# Redesigning a minibinder for lactoylglutathione lyase

The target is lactoylglutathione lyase from an unclassified Rhodobacter, or possibly one domain of it: MLLYTTIGTNDIARAIAFWRPIMRSLGHREIEGLGADWAGWGENYDSGFGFYICTPFDGHASSAGNGSIFAFPAKDAGHVRELYALALQNGGADEGAPGTREYYTPDFYVAYARSPDRHKLAFVFNHFDPTTDCE

The starting design is a minibinder of 92 residues: GKIEQIKKTLDIDVKEVRKIIKSEDEEETLKFVEKLMKKLGVKKKAKKLFRKYEVDGVFVFRAKLEDGSEAIIVGNLDEEENSANVLLLIFN

The predicted pose of the binder on its target:
């Protein structure tokens, strides 16, 4: 669907400290050779999806988009909880603890966080079975 | 379920953490998890290890506790200070 995304940061080192442990837990390779104002994870754009962070091209401060969210697939409910813990530990903020939501299907197990740059993320396991999985 | 959250900087032997991460002994690892929780003021027994690893100085332990809850410990190692900033989450 998408070739890549970029999101902005006002402090590349702080953003890397947040995203790197999350991307490693998701199983994505860090992309090399991007320069001092960039970091990225995933595949090259020729063979797969890439997720990038950078300082804004116009030199003005980055801002998070209201209503925007980046959802990442987790392997199971425990992985959702693990990603949530990593986000909180490495400079993120809580936006919704791991669990199901009444306004979603019961197999949608999600946690929400904000990055240090206020980008909203979701960690999702979309095959949660409340009869066999732990909340 | 309620989530207990404790965040604290601990004096900790970085070499010991890395030894435990590399260990294949689950019982030894669970005792270390209990030691970390005790340093954070939580006196709970660990029953089963789900995950442990380290990436670039960030370590993770995920374990089932005897009371059925799940503990996740995430820490950032500081080799120079022989310490770690540690977050403990307990999911009941």
């Amino acid at each position: 669907m998408l070739l890549y995304t970029t999101i902005g940061t006002n402090d590349i080192a702080r953003a890397i400290a947040f995203w790197r442990p999350i991307m490693r837990s998701l199983g994505h390779r860090e992309i090399e050779g991007l320069g001092a104002d960039w970091a990225g994870w995933g595949e090259n754009y020729d063979s797969g999806f890439g997720f990038y962070i950078c300082t804004p091209f116009d030199g003005h401060a980055s801002s998070a988009g209201n209503g925007s969210i980046f959802a990442f697939p987790a392997k199971d409910a425990g992985h959702v909880r693990e990603l949530y813990a990593l986000a909180l530990q490495n400079g993120g903020a809580d936006e919704g603890a791991p669990g199901t939501r009444e306004y979603y299907t019961p197999d949608f197990y999600v946690a929400y966080a904000r990055s240090p740059d206020r980008h909203k993320l979701a960690f999702v396991f979309n095959h949660f079975d409340p009869t066999t999985d732990c909340e | 379920g309620k989530i207990e959250q404790i965040k604290k900087t601990l004096d900790i032997d970085v070499k010991e953490v890395r030894k435990i991460i590399k260990s294949e002994d689950e019982e030894e690892t669970l005792k270390f998890v209990e030691k970390l929780m005790k340093k954070l003021g939580v006196k709970k027994k660990a029953k089963k290890l789900f995950r442990k690893y380290e990436v670039d100085g960030v370590f993770v332990f995920r374990a089932k506790l005897e009371d059925g809850s799940e503990a996740i410990i995430v820490g950032n190692l500081d080799e120079e200070e022989n310490s770690a900033n540690v977050l403990l989450l307990i999911f009941n």

The binder lays its strands across a mostly helical site. Along one target helix run the charged R81 and E82, the largely nonpolar Y84, A85, L86 and L88, and the polar Q89 and N90. Target R20, P21, R24 and S25 lie alongside.

Every structure and outcome here is a computer prediction, and none has been measured. Each step swaps binder residues in the baseline, the best design so far. Residues belong to the binder unless marked as the target's.

## 1. V74Q

V74, on strand 4, rests against target A85, L86 and Q89. Does V74Q compromise recognition of the target?

Yes, predicted recognition is severely compromised, and the starting design stays. No reliable bound arrangement emerges, so we can only infer that a longer, polar side chain fits poorly against this mostly nonpolar patch.

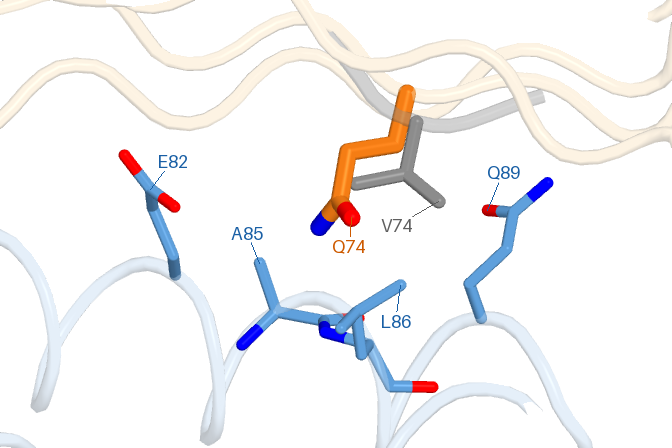
V74Q is shown with the old side chain in gray, the new one in orange, and target E82, A85, L86 and Q89 in blue. Here and below, any dashes link polar atoms that lie close in one sampled model; only those that persist from model to model count as bonds in the text.

## 2. D56A, V60A, I72S and L89F

Loop residue D56 touches target R20. On strands 3, 4 and 5, V60 meets target E82, I72 meets target R81, E82 and A85, and L89 meets target Y84 and A85. What are D56A, V60A, I72S and L89F likely to do to binding?

They are predicted to diminish it greatly, and are dropped. The binder cannot be placed with confidence. Shrinking three side chains while enlarging another may spoil the fit, but no single swap can be blamed.

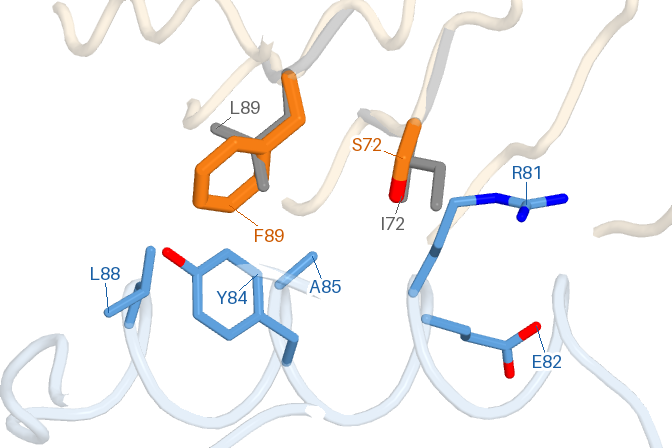
L89F and I72S are laid onto the earlier design's pose, beside target R81, E82, Y84, A85 and L88.

## 3. K44A and N76K

K44 sits in a loop without lasting target contact, while N76, on strand 4, hydrogen-bonds to target Q89 and N90. How would you evaluate the effect of K44A and N76K on affinity?

Predicted affinity increases, and both swaps enter the baseline. K76 lies against target Q89, which gains hydrogen bonds from K7 and the backbone of V74. These may outweigh the lost asparagine bonds. A44 stays out of contact, though its contribution cannot be separated.

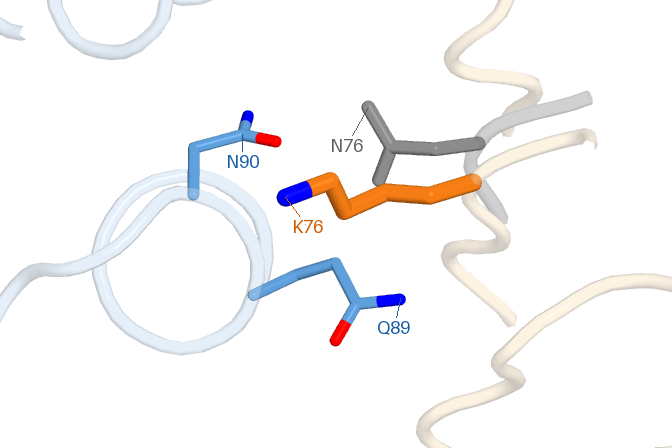
N76K is shown with target Q89 and N90.

## 4. V58Q

V58, on strand 3, only grazes target P21, L86 and N90. May I ask whether V58Q reduces how well the binder holds on?

No, the modelled hold becomes firmer, and the swap is kept. Q58 hydrogen-bonds to target N90, K2 forms a salt bridge with target D94, and D56 shifts its bridge from target R20 to R24. Glutamine probably helps by reaching a polar partner that valine cannot use.

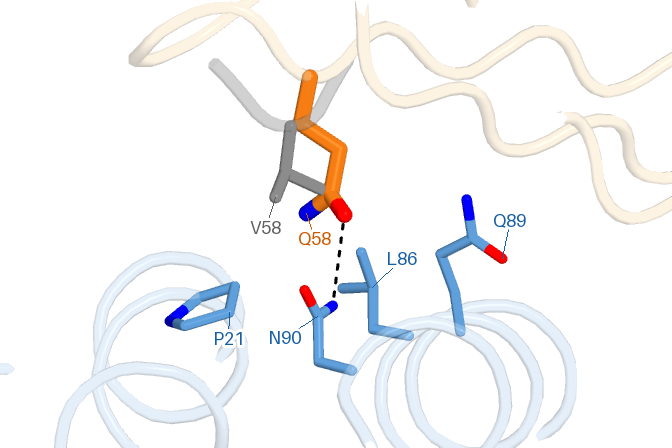
V58Q appears among target P21, L86, Q89 and N90.

## 5. L87K

L87, on strand 5, nestles against target A85, L88 and Q89. Does L87K compromise recognition?

Yes, predicted recognition suffers badly, so leucine stays. K87 still meets target L88 and Q89 but loses target A85, and Y53 loses its hydrogen bond to target E82. A charged tip is probably costly on this nonpolar stretch.

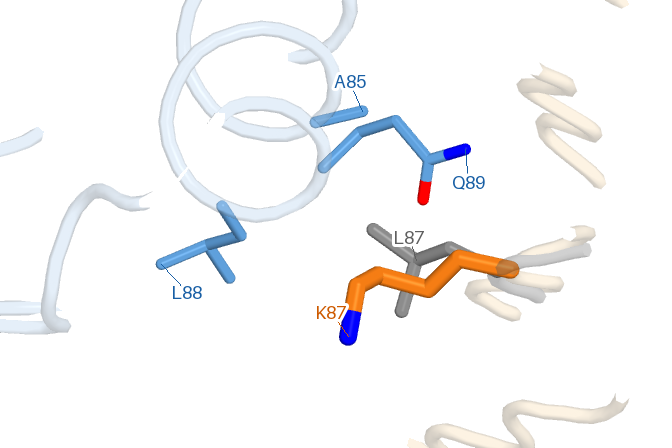
L87K faces target A85, L88 and Q89.

## 6. Q5K and K48R

Q5, on strand 1, brushes target L88, and K48, on strand 2, has no stable partner. What are Q5K and K48R likely to do to binding?

Likely nothing, by the prediction, and neither is kept. K5 forms a salt bridge with target D94, and R48 with target E135. However, K2 loses its own bridge to target D94, so gains and losses may cancel.

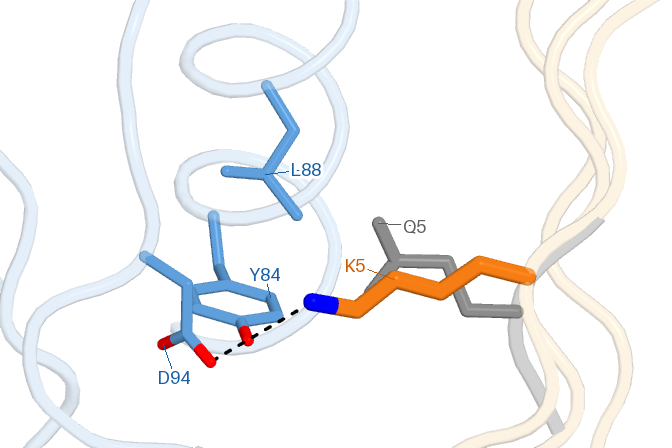
Q5K is drawn with target Y84, L88 and D94.

## 7. F50Q

F50, on strand 2, makes no persistent contact with the target. How do you judge the effect of F50Q on affinity?

There is no discernible effect on computed affinity, and the baseline stands. Q50 finds no partner either, which probably explains why such different chemistry is tolerated.

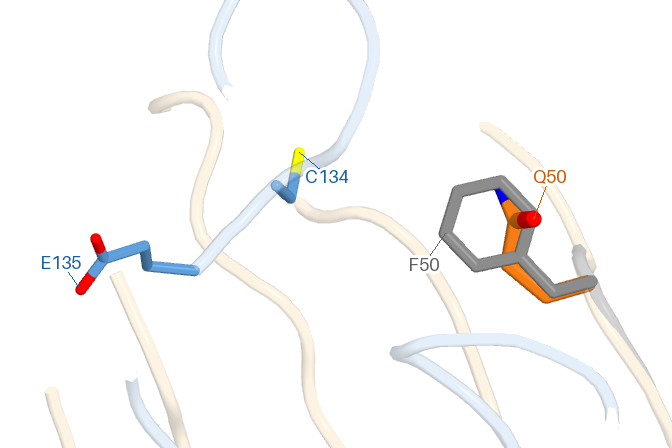
F50Q is shown with target C134 and E135.

## 8. D56E and L89G

D56 forms a salt bridge from its loop to target R24, and L89 covers target Y84 and A85. If you don't mind the question, do D56E and L89G loosen the binder's hold?

Yes, the predicted hold is sharply reduced, and both are discarded. E56 preserves the bridge, whereas G89 loses contact. Glycine removes nonpolar surface and tends to destabilize strands, making it the likelier cause, although it is not tested alone.

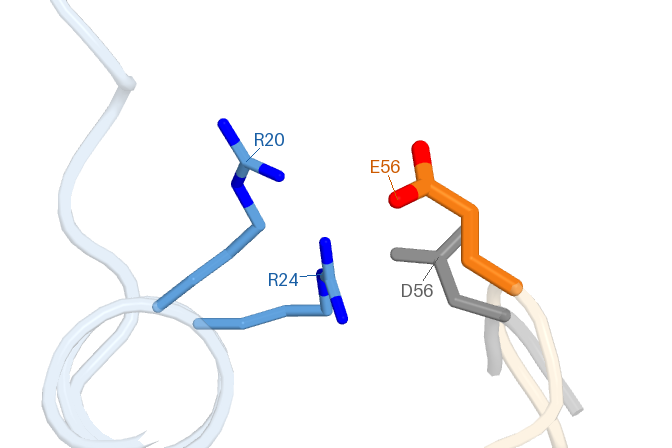
D56E appears beside target R20 and R24.

## 9. F91I

F91, on strand 5, lies against target R81, Y84 and P98. Does F91I compromise recognition of the target?

Yes, modelled recognition is compromised, and phenylalanine stays. Of those partners, I91 retains only target R81. The broad, nonpolar ring seems to span a surface that isoleucine cannot.

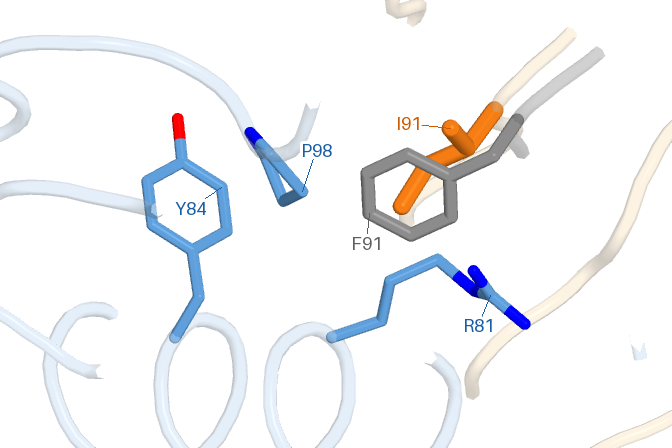
F91I is drawn with target R81, Y84 and P98.

## 10. E70Q and V86H

E70, on strand 4, leans on target R81 and forms a salt bridge with it, while V86, on strand 5, skims target Q89. What are E70Q and V86H likely to do to binding?

They are expected to diminish it, so neither carries forward. Q70 hydrogen-bonds to target R81 and touches target E135, and H86 remains marginal. Losing the charge pair is a plausible cost, but histidine may also suit the strand less well.

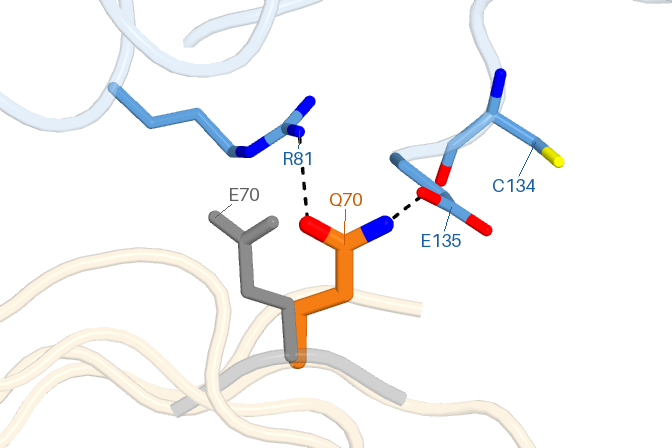
E70Q is shown with target R81, C134 and E135.

## 11. Q5S, I72F, L87E and F91Y

Q5 grazes target L88, and I72 touches target R81. L87 covers target A85, L88 and Q89, and F91 spans target R81, Y84 and P98. How would you assess the effect of Q5S, I72F, L87E and F91Y on affinity?

Predicted affinity decreases steeply, and the baseline is unchanged. The binder shifts: S5 is out of contact, F72 meets target E82 and A85, E87 hydrogen-bonds to target Q89, and Y91 keeps only target R81. Charge at position 87 may hurt as in step 5, though added bulk elsewhere could contribute.

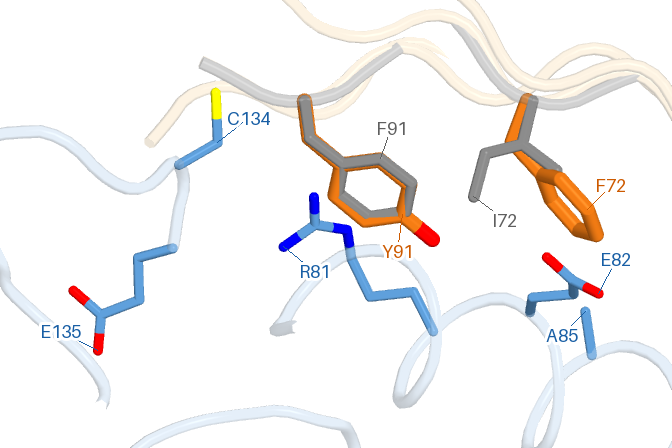
F91Y and I72F are shown with the old binder laid onto the new pose, beside target R81, E82, A85, C134 and E135.

## 12. K7E, R51S, Q58I and I72V

K7, on strand 1, brushes target L88 and Q89, and R51, on strand 2, forms a salt bridge with target E82. Q58 bonds to target N90, and I72 touches target R81. Might I ask whether K7E, R51S, Q58I and I72V weaken the hold?

Yes, the computed hold is reduced, and all are dropped. E7 hardly reaches target Q89, S51 hydrogen-bonds to target E82, and V72 touches that same residue. I58 meets target N90 without a hydrogen bond, perhaps undoing the gain of step 4.

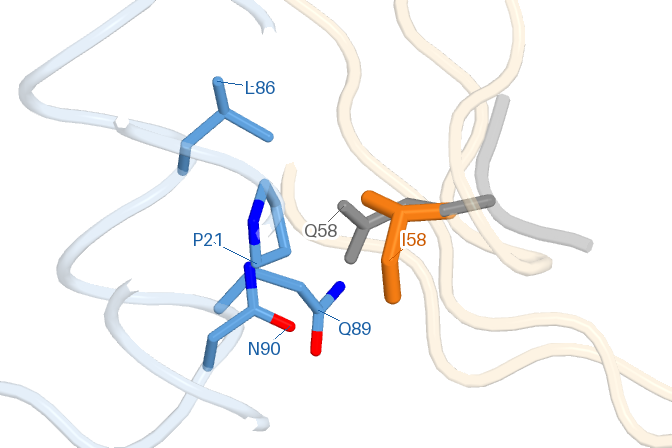
Q58I appears among target P21, L86, Q89 and N90.

## 13. K48R, N85D, L87I and F91L

K48 lacks a steady partner, and N85, on strand 5, has a backbone hydrogen bond to target Q89. L87 contacts target A85, L88 and Q89, and F91 contacts target R81, Y84 and P98. Do K48R, N85D, L87I and F91L compromise recognition?

Yes, predicted recognition declines, so the baseline stands. R48 bridges to target E135 and D85 keeps the backbone bond, but I87 loses target A85 and L91 loses target Y84 and P98. This suggests that shape matters at 87 and 91, beyond being nonpolar.

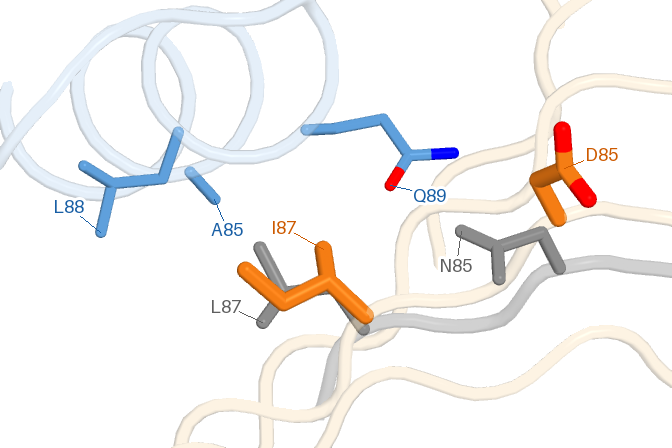
L87I and N85D are drawn with target A85, L88 and Q89.

## 14. G1V

G1, at the start of the chain, lightly touches target P98. What's G1V likely to do to binding?

Likely nothing: predicted binding is about the same, and glycine stays. V1 meets target E135, while neighboring K2 loses its bonds to target Y84 and D94, possibly an even trade.

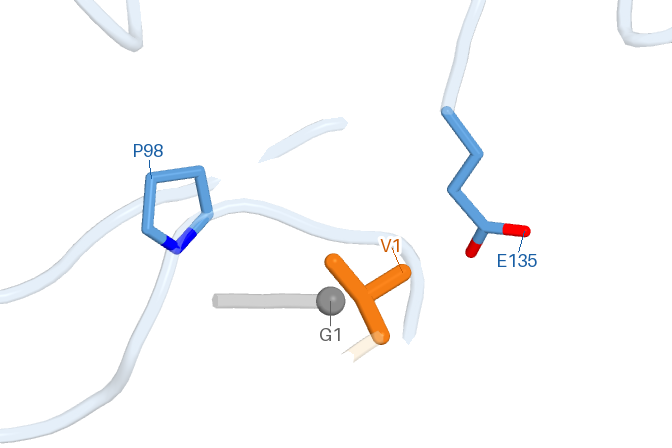
G1V is shown with target P98 and E135.

## 15. I3V, Q5K, K45E and V55I

I3, on strand 1, and K45, in a loop, have no lasting target contacts. Q5 grazes target L88, and V55, on strand 2, rests on target R24. How would you rate the effect of I3V, Q5K, K45E and V55I on affinity?

Modelled affinity increases, and all four join the baseline. I55 reaches target R24 and S25, adjacent D56 settles against target R20 and P21, and K5 lies along target L88. V3 skims target A97, and E45 makes no steady contact. Closer packing around position 55 is a plausible reason, especially as Q5K with K48R brings no gain in step 6, but no swap is isolated.

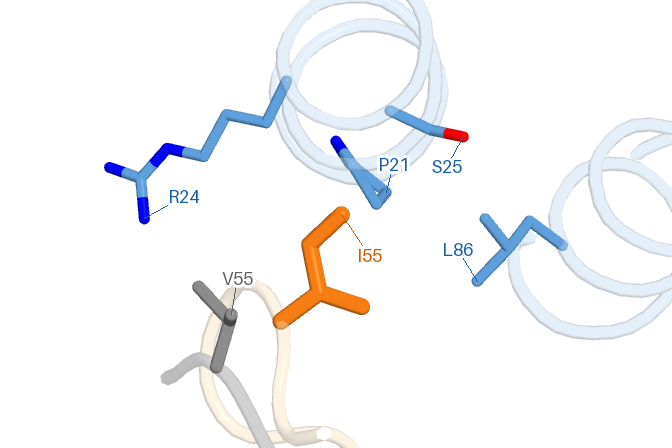
V55I appears beside target P21, R24, S25 and L86.

## 16. K7S, E28K, R51S and N85D

K7 and the backbone of N85 hydrogen-bond to target Q89, R51 bridges to target E82, and E28, on helix 2, has no regular target partner. Forgive my asking, but do K7S, E28K, R51S and N85D reduce the hold?

No, the predicted hold is essentially unaffected, and the baseline stays. S7 loses contact and K28 gains none, while S51 hydrogen-bonds to target E82 and D85 keeps the backbone bond. The bonds from K7 and the bridge from R51 seem dispensable in this combination.

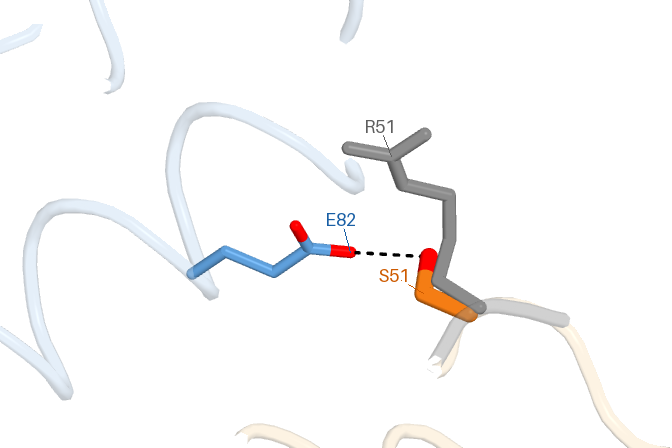
R51S is drawn with target E82.

## 17. K7E, D11E, Q58I and I72V

K7 bonds to target Q89 and Q58 to target N90, while I72 now touches target R81, E82 and A85. D11, on strand 1, has no stable target contact. Do K7E, D11E, Q58I and I72V compromise recognition?

Yes, computed recognition is severely compromised, and none is kept. E7 and V72 only graze their old partners, E11 remains unengaged, and I58 touches target P21 instead of bonding to target N90. Lost hydrogen bonds and looser packing probably add up, but step 12 shares three of these swaps and cannot separate them.

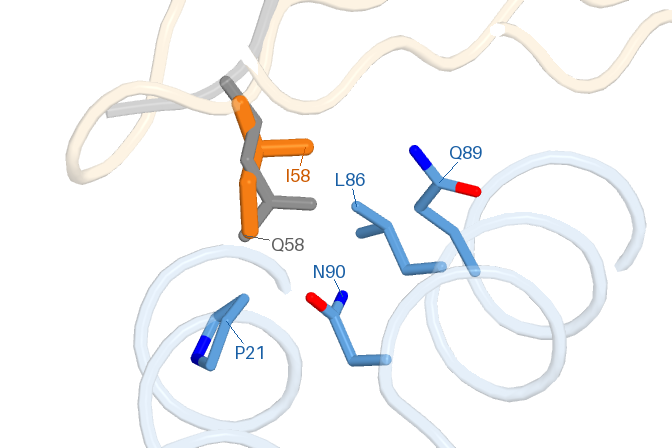
Q58I is shown with target P21, L86, Q89 and N90.

## The resulting design

The best design comes from step 15, and its predicted binding is far better than the start's, with a confidently modelled interface. It carries I3V, Q5K, K44A, K45E, V55I, V58Q and N76K: GKVEKIKKTLDIDVKEVRKIIKSEDEEETLKFVEKLMKKLGVKAEAKKLFRKYEIDGQFVFRAKLEDGSEAIIVGKLDEEENSANVLLLIFN

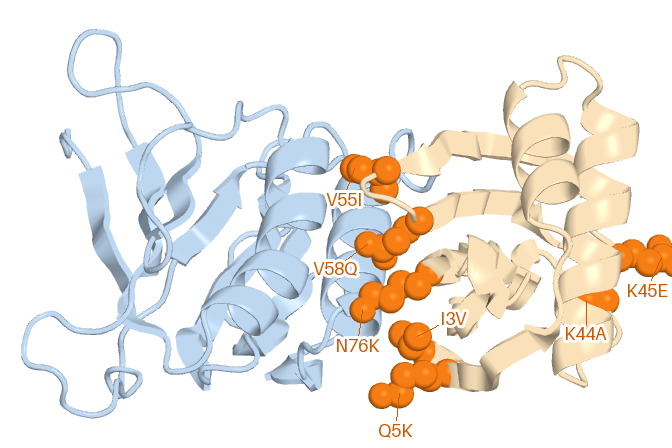
The whole final complex shows the target in pale blue and the binder in pale orange, with side chains that differ from the start as orange spheres.

The predictions favor a closely fitted nonpolar center against the target helix bearing R81 to Q89. Single swaps support a small nonpolar valine at binder position 74, leucine at 87 and phenylalanine at 91. Combined swaps suggest keeping I72 and L89 too.

Around that center, they favor polar groups that reach a partner, most clearly Q58 with target N90 and probably acidic E70 with target R81. K76 beside target Q89 and I55 beside target R24 and S25 belong to favorable combinations. Extra salt bridges at the rim bring no reliable predicted gain.

The changes to avoid are glutamine at 74, charge at 87 and loss of the ring at 91. On less direct evidence, the predictions also disfavor shrinking 72 or 89 and removing the hydrogen-bonding group at 58.